The target is a YaaL family protein from Lachnospiraceae, possibly a single domain of it. Its site is a largely helical surface that mixes aromatic and aliphatic side chains with polar and charged ones. The binder is a nanobody, numbered sequentially along its chain rather than by an antibody scheme. Every structure here, and every gain, loss or neutral effect, is estimated by computation rather than measured.

Target sequence: MRLLFKKKPPKENLLLINEINKTKIALEAAYSNFENVVDPDLIDSCIYELNAVQNRYKYLIRQAKALDQKYC

Starting nanobody: DVQLVESGGGSVQAGGSLRLSCAASGRTSSILAMAWFRQAPGKEREFVVAILMKNGIISYADSVKGRFTISVDNAKDTVYLQMNSLKPEDTAVYYCAAVVRTSGPLMAEIYWGLGTQVTVSS

Predicted starting complex, target first:
Amino acid sequence: MRLLFKKKPPKENLLLINEINKTKIALEAAYSNFENVVDPDLIDSCIYELNAVQNRYKYLIRQAKALDQKYC
Amino acid sequence: DVQLVESGGGSVQAGGSLRLSCAASGRTSSILAMAWFRQAPGKEREFVVAILMKNGIISYADSVKGRFTISVDNAKDTVYLQMNSLKPEDTAVYYCAAVVRTSGPLMAEIYWGLGTQVTVSS
């Protein structure tokens, strides 16, 4: 009996973990592109991308914390 | 861990000049890039200029090339934006931004100042 939502539902956790991992990979790519950029025409896009991916990552971490509190 | 304070904003007539300053404090040795963005009322925040601290490469938005110049005073951890030949279209809140290296999973974070108003009247 799963009042049950105090215990993790495996699928919800797995989907969120997958999204966090995808976003972390994107963050690593955005950071690498930024750190290695030499073409001035690409600097603004690198900064926009880094900002966007960081905001998405922070959002997903907030969702993970909320989910953890819900099931703890 | 980095705080940014902009100053130098104000009102000016078209064709005039203003010089913005952005003073950084905190973990300033970890700053990878400094940038200026701007946001006019009802519009999205847009890129103006950035400088990479590692190699000094600078990128200007097409709309400001030839009119705006970014410079850095490393001794004061301060970035300047010299704005010449100002147009009414340059009216916006100007935000300083810093890309800062972190040791956490984000690897780097962007910090934003509170902004300084620039108003260009015709």

At the start, the nanobody's CDR2 lies near target F34, P40 and I43, its framework residues F37 and F47 meet target Y48, and its CDR3 reaches target L27, Y31, N51, Q54 and Y57. All edits are to the nanobody, and each step is compared with the working design, the best so far.

## Step 1: CDR2 and CDR3

Q: What does L52F/P105R/E109D do?

A: Predicted binding is reduced. L52 rests against target F34 and I43, while P105 and E109 only graze the target. The variant cannot be placed reliably, so crowding by phenylalanine is only a guess.

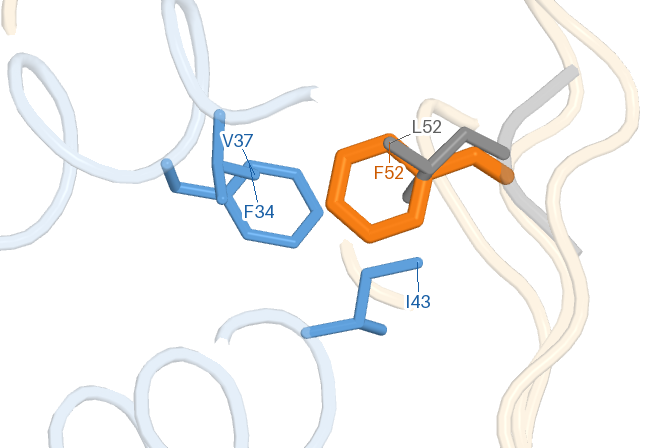
L52F near target F34, V37 and I43, with the old side chain gray, the new one orange and target residues blue. Only one of the repeated predictions is pictured each time, with dashes for its possible hydrogen bonds; a bond that most other predictions lack is treated as absent in the text.

## Step 2: CDR2

Q: How does L52A/K54E/S59M fare?

A: It is predicted to be damaging, and no dependable complex emerges. Alanine shortens a hydrophobic contact, glutamate brings negative charge near target E35, and methionine lacks the hydroxyl that suits S59's hydrogen bond to the target P40 backbone. Any could contribute.

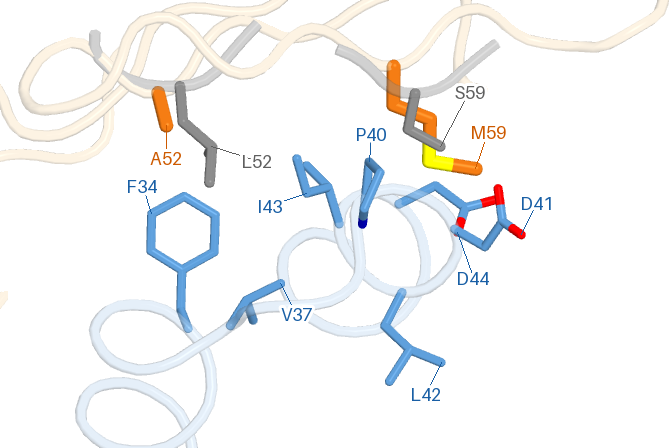
S59M and L52A near target F34, P40 and I43.

## Step 3: CDR3

Q: What follows from P105Y/M107P/A108L?

A: Predicted binding is essentially unchanged. Y105 reaches target K24 and Y57, P107 keeps methionine's contacts with target E28 and Y31, and V99 gains target L50. L108 still touches target Y31 but loses the backbone hydrogen bond to Q54. Gains and losses may cancel, and the working design stays.

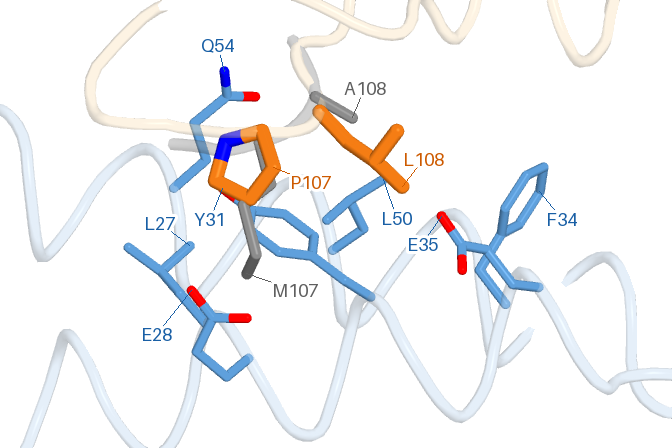
A108L and M107P near target E28, Y31 and Q54.

## Step 4: Two loops

Q: What about K54R/I57V/R101P?

A: Predicted binding is reduced, and the binding geometry becomes uncertain. Valine trims a side chain that touches target V38, P40 and I43, and proline could constrain CDR3. K54 and R101 have only marginal contacts, and the cause is unresolved.

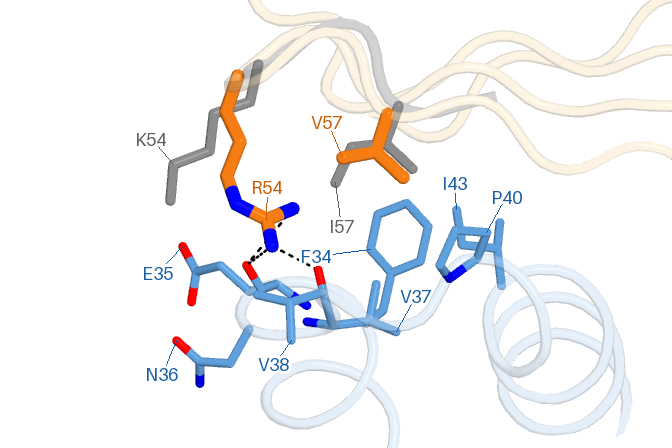
I57V and K54R near target E35, V38, P40 and I43.

## Step 5: CDR2 side chains

Q: How does L52V/I57L/S59N compare?

A: It is predicted to be tolerated, but is not adopted. V52 keeps target I43 and loses F34, and L57 keeps only target V38. N59, polar like serine, preserves the hydrogen bond to the target P40 backbone. This loop seems able to spare some contact.

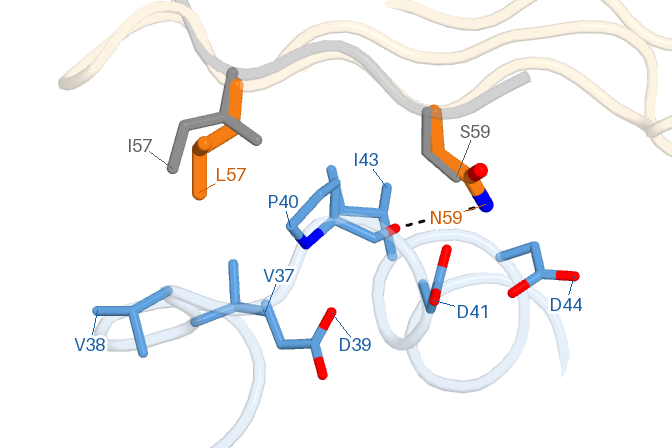
S59N and I57L near target V38, P40 and I43.

## Step 6: Position 106

Q: Does L106I in CDR3 make a difference?

A: Predicted binding is about unchanged. Isoleucine retains leucine's contacts with target L27 and Y57 and adds K58. Either hydrophobic shape appears to fit, and the working design keeps leucine.

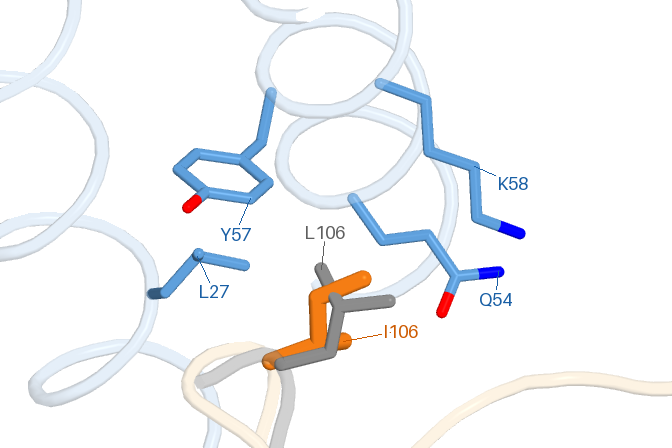
L106I near target L27, Y57 and K58.

## Step 7: Along CDR3

Q: What does M107P/A108I/I110L bring?

A: It is predicted to be strongly advantageous and becomes the working design. A108 touches target Y31 and hydrogen-bonds to Q54. I108 gives up that bond but nestles among target L27, A30, Y31, F34 and L50. L110 adds target I47 and L50 while keeping N51 and its own backbone bond to Q54. P107 preserves the old contacts.

Elsewhere, V99 gains target L50, framework W112 hydrogen-bonds to target N51, and I57 loses target I43. Fuller burial of the hydrophobic surface plausibly explains the gain, though this step cannot divide the credit.

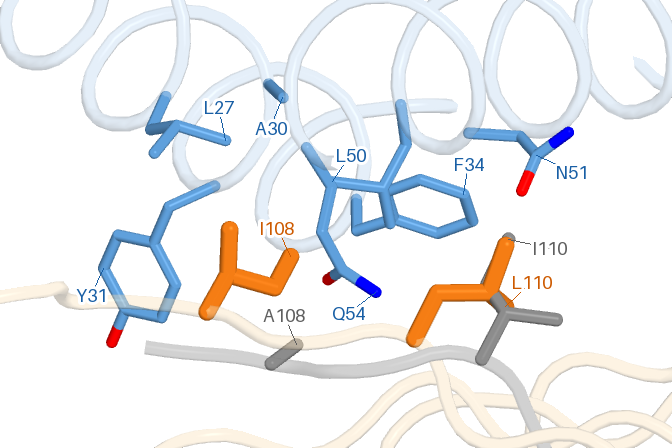
I110L and A108I near target L27, Y31, F34, L50 and Q54.

## Step 8: All three loops

Q: What is the effect of L32F/N55Q/E109F?

A: Predicted binding is reduced. Position 32 in CDR1 trades target Y31 for F34, Q55 remains peripheral, and F109 gains target Q54 and K58. R101 forms a hydrogen bond to target Y31, but P107 loses that ring. Disturbed packing around it may outweigh the additions.

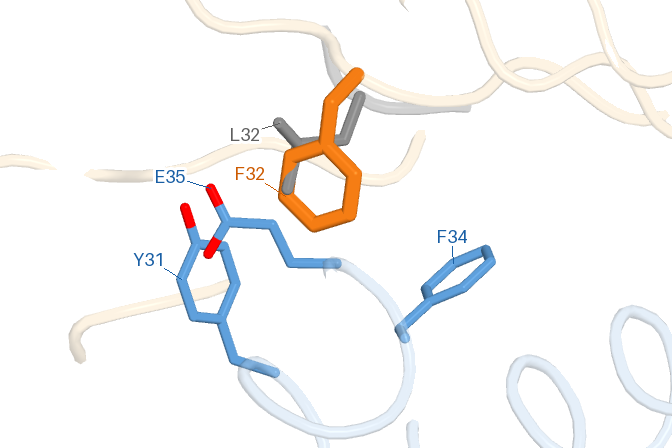
L32F near target Y31, F34 and E35.

## Step 9: Positions 107, 108 and 110

Q: How does P107G/I108L/L110I perform?

A: Predicted binding is sharply reduced. Glycine makes no lasting contact where proline meets target E28 and Y31. L108 keeps only target Y31 and L50, and I110 loses target I47, although R101 gains a hydrogen bond to target Y31. A looser loop and poorer side-chain fit may both matter.

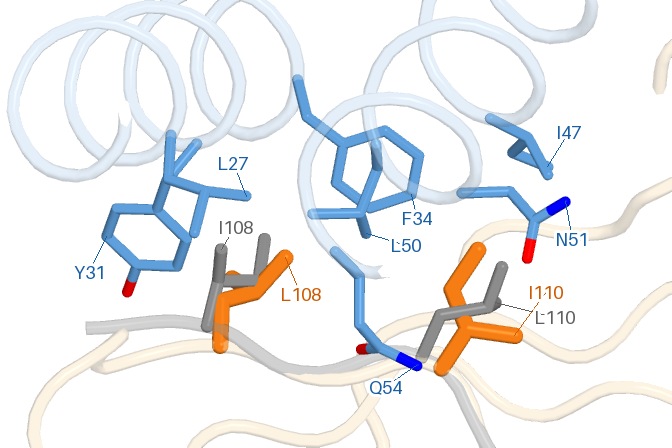
I108L and L110I near target L27, F34, I47 and L50.

## Step 10: Positions 55, 57 and 99

Q: What happens with N55E/I57M/V99W?

A: It is predicted to be severely damaging, leaving no trustworthy placement. N55 skims target V37, I57 touches target P40, and V99 sits against target F34 and L50. Tryptophan may be too large for valine's space, but its effect is not isolated.

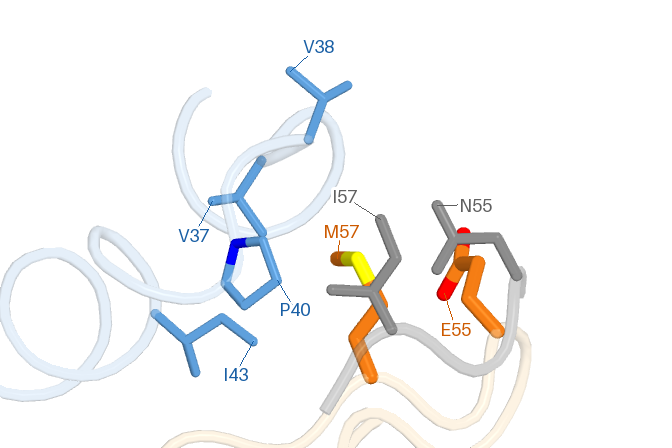
I57M and N55E near target V37, V38 and P40.

## Step 11: Positions 50, 109 and 110

Q: And A50Y/E109S/L110E?

A: Predicted binding is greatly reduced, with no reliable bound arrangement. L110E puts charge where leucine covers target I47 and L50, and A50Y adds bulk near target I43 and I47. Either could be costly, while E109 has little contact to lose.

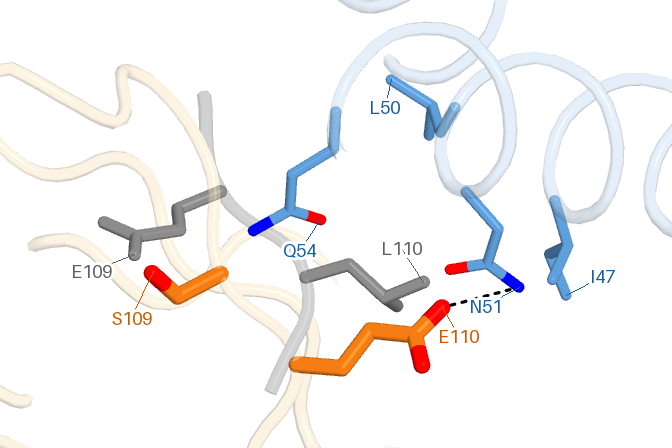
L110E and E109S near target I47, L50, N51 and Q54.

## Step 12: Both ends of the site

Q: Where does S59L/P105Y/L106I lead?

A: Predicted binding is improved, and all three edits carry forward. L59 gives up serine's hydrogen bond to target P40 and lies against I43 and D44. Y105 reaches target K24, where proline has no stable contact. I106 keeps target K24, L27 and Y57. Since L106I was neutral earlier, the new packing at 59 or 105 is the likelier source.

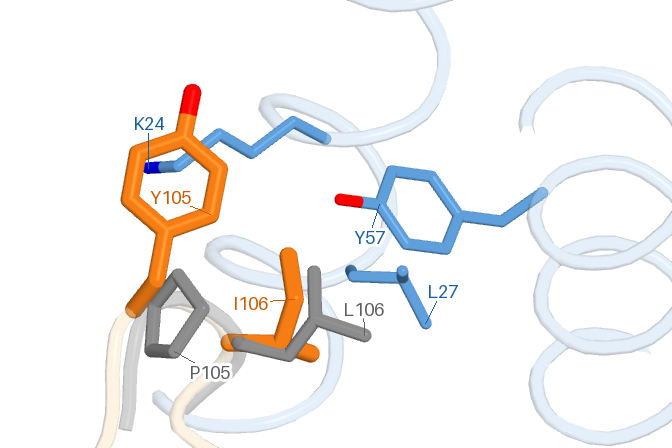
L106I and P105Y near target K24, L27 and Y57.

## Step 13: Position 101

Q: What does R101S do in CDR3?

A: It is predicted to be advantageous and joins the working design. Arginine touches target Y31 and forms a salt bridge with E35, whereas serine keeps only Y31. The contacts do not explain the gain, though immobilizing and desolvating arginine can cost more than a salt bridge repays.

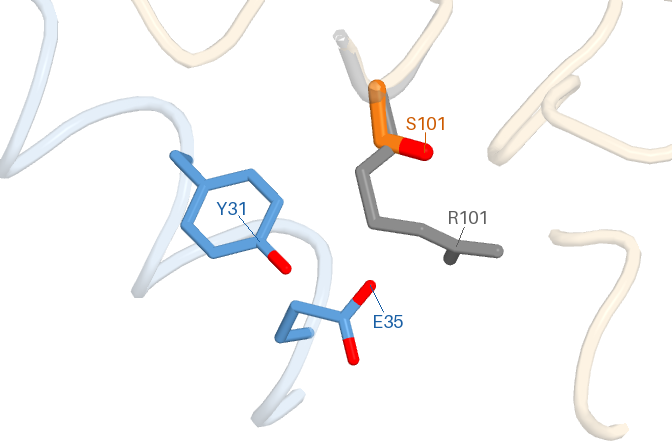
R101S near target Y31 and E35.

## Step 14: Position 110

Q: How does L110Q fare?

A: Predicted binding is much reduced. Glutamine keeps target L50, N51 and the backbone bond to Q54, and adds a hydrogen bond to the N51 backbone, but loses I47. This single edit suggests that leucine's nonpolar fit is worth more than an extra hydrogen bond.

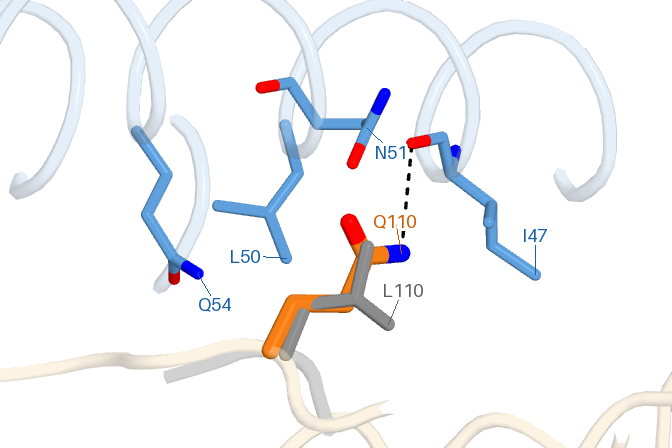
L110Q near target I47, L50, N51 and Q54.

## Step 15: Positions 59, 99 and 106

Q: What comes of L59I/V99L/I106D?

A: It is predicted to be heavily damaging, and the complex cannot be modelled reliably. Aspartate brings charge to a position facing target L27 and Y57. The other edits reshape side chains beside target I43 and L50, so the blame may be shared.

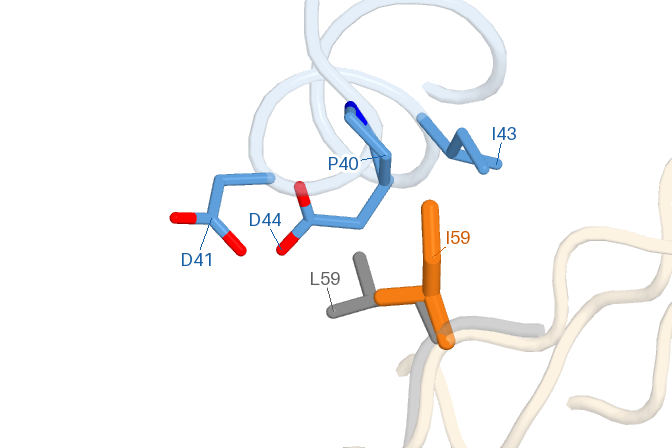
L59I, laid onto the earlier design's pose, near target D41, I43 and D44.

## Step 16: Aromatic side chains

Q: What does Y105W/P107F/L110Y yield?

A: Predicted binding is steeply reduced, with no convincing docked structure. Larger side chains replace those meeting target K24, Y31 and L50. They may overcrowd CDR3, though no single clash is established.

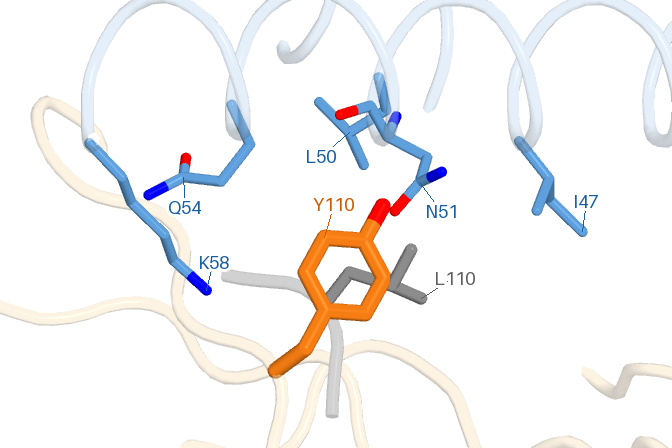
L110Y near target I47, L50, N51 and Q54.

## Step 17: Position 108

Q: What is the effect of I108A?

A: It is predicted to be highly damaging. Isoleucine touches target L27, A30, Y31 and L50, while alanine reaches only Y31. This isolated reversal supports a major role for I108, probably in filling that hydrophobic patch.

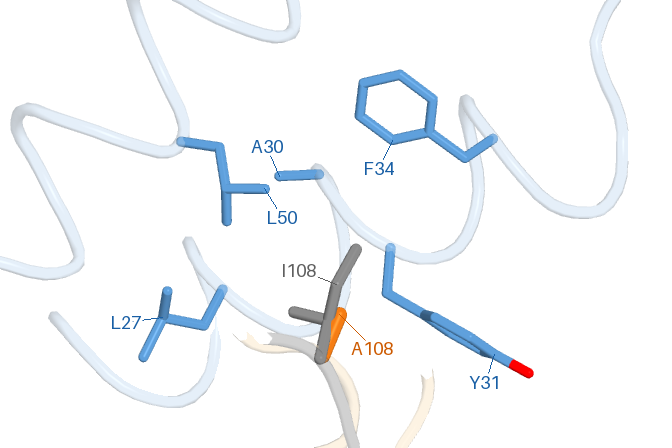
I108A near target L27, A30, Y31 and L50.

## What the target wants

The best design comes from step 13 and carries S59L/R101S/P105Y/L106I/M107P/A108I/I110L. Its modelled interface is confident, and predicted binding is greatly improved over the start.

Final nanobody: DVQLVESGGGSVQAGGSLRLSCAASGRTSSILAMAWFRQAPGKEREFVVAILMKNGIILYADSVKGRFTISVDNAKDTVYLQMNSLKPEDTAVYYCAAVVSTSGYIPIELYWGLGTQVTVSS

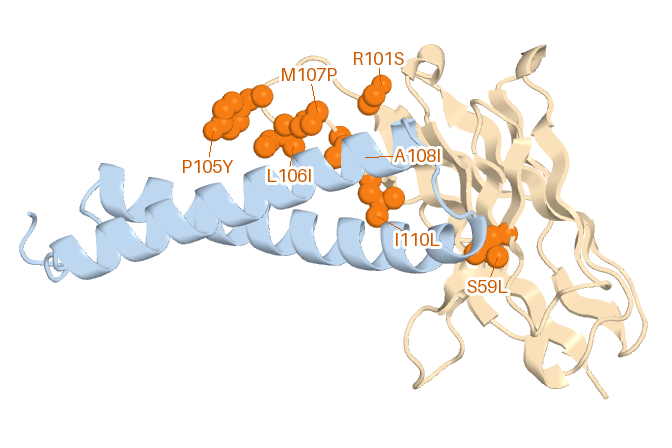
The whole final complex, with the target pale blue, the binder pale orange and side chains that differ from the start as orange spheres.

Above all, the predictions favor well-fitted aliphatic side chains in CDR3: I108 against target L27, A30, Y31 and L50, and L110 against target I47, L50 and N51, with its backbone bonded to Q54. Around these, they support leucine or isoleucine at 106 and a compact serine at 101. Binder L59, Y105 and P107 are favored only as parts of combinations. Binder L32, A33, L52 and V99 cover target F34, while framework F37, F47 and W112 hold target Y48 and N51.

The predictions argue against shrinking 108 or making 110 polar. Less certainly, they disfavor charge at 106, glycine at 107, and bulky aromatics at 50, 52, 99, 107 or 110. On this surface, they reward snug hydrophobic packing more than an added hydrogen bond or salt bridge.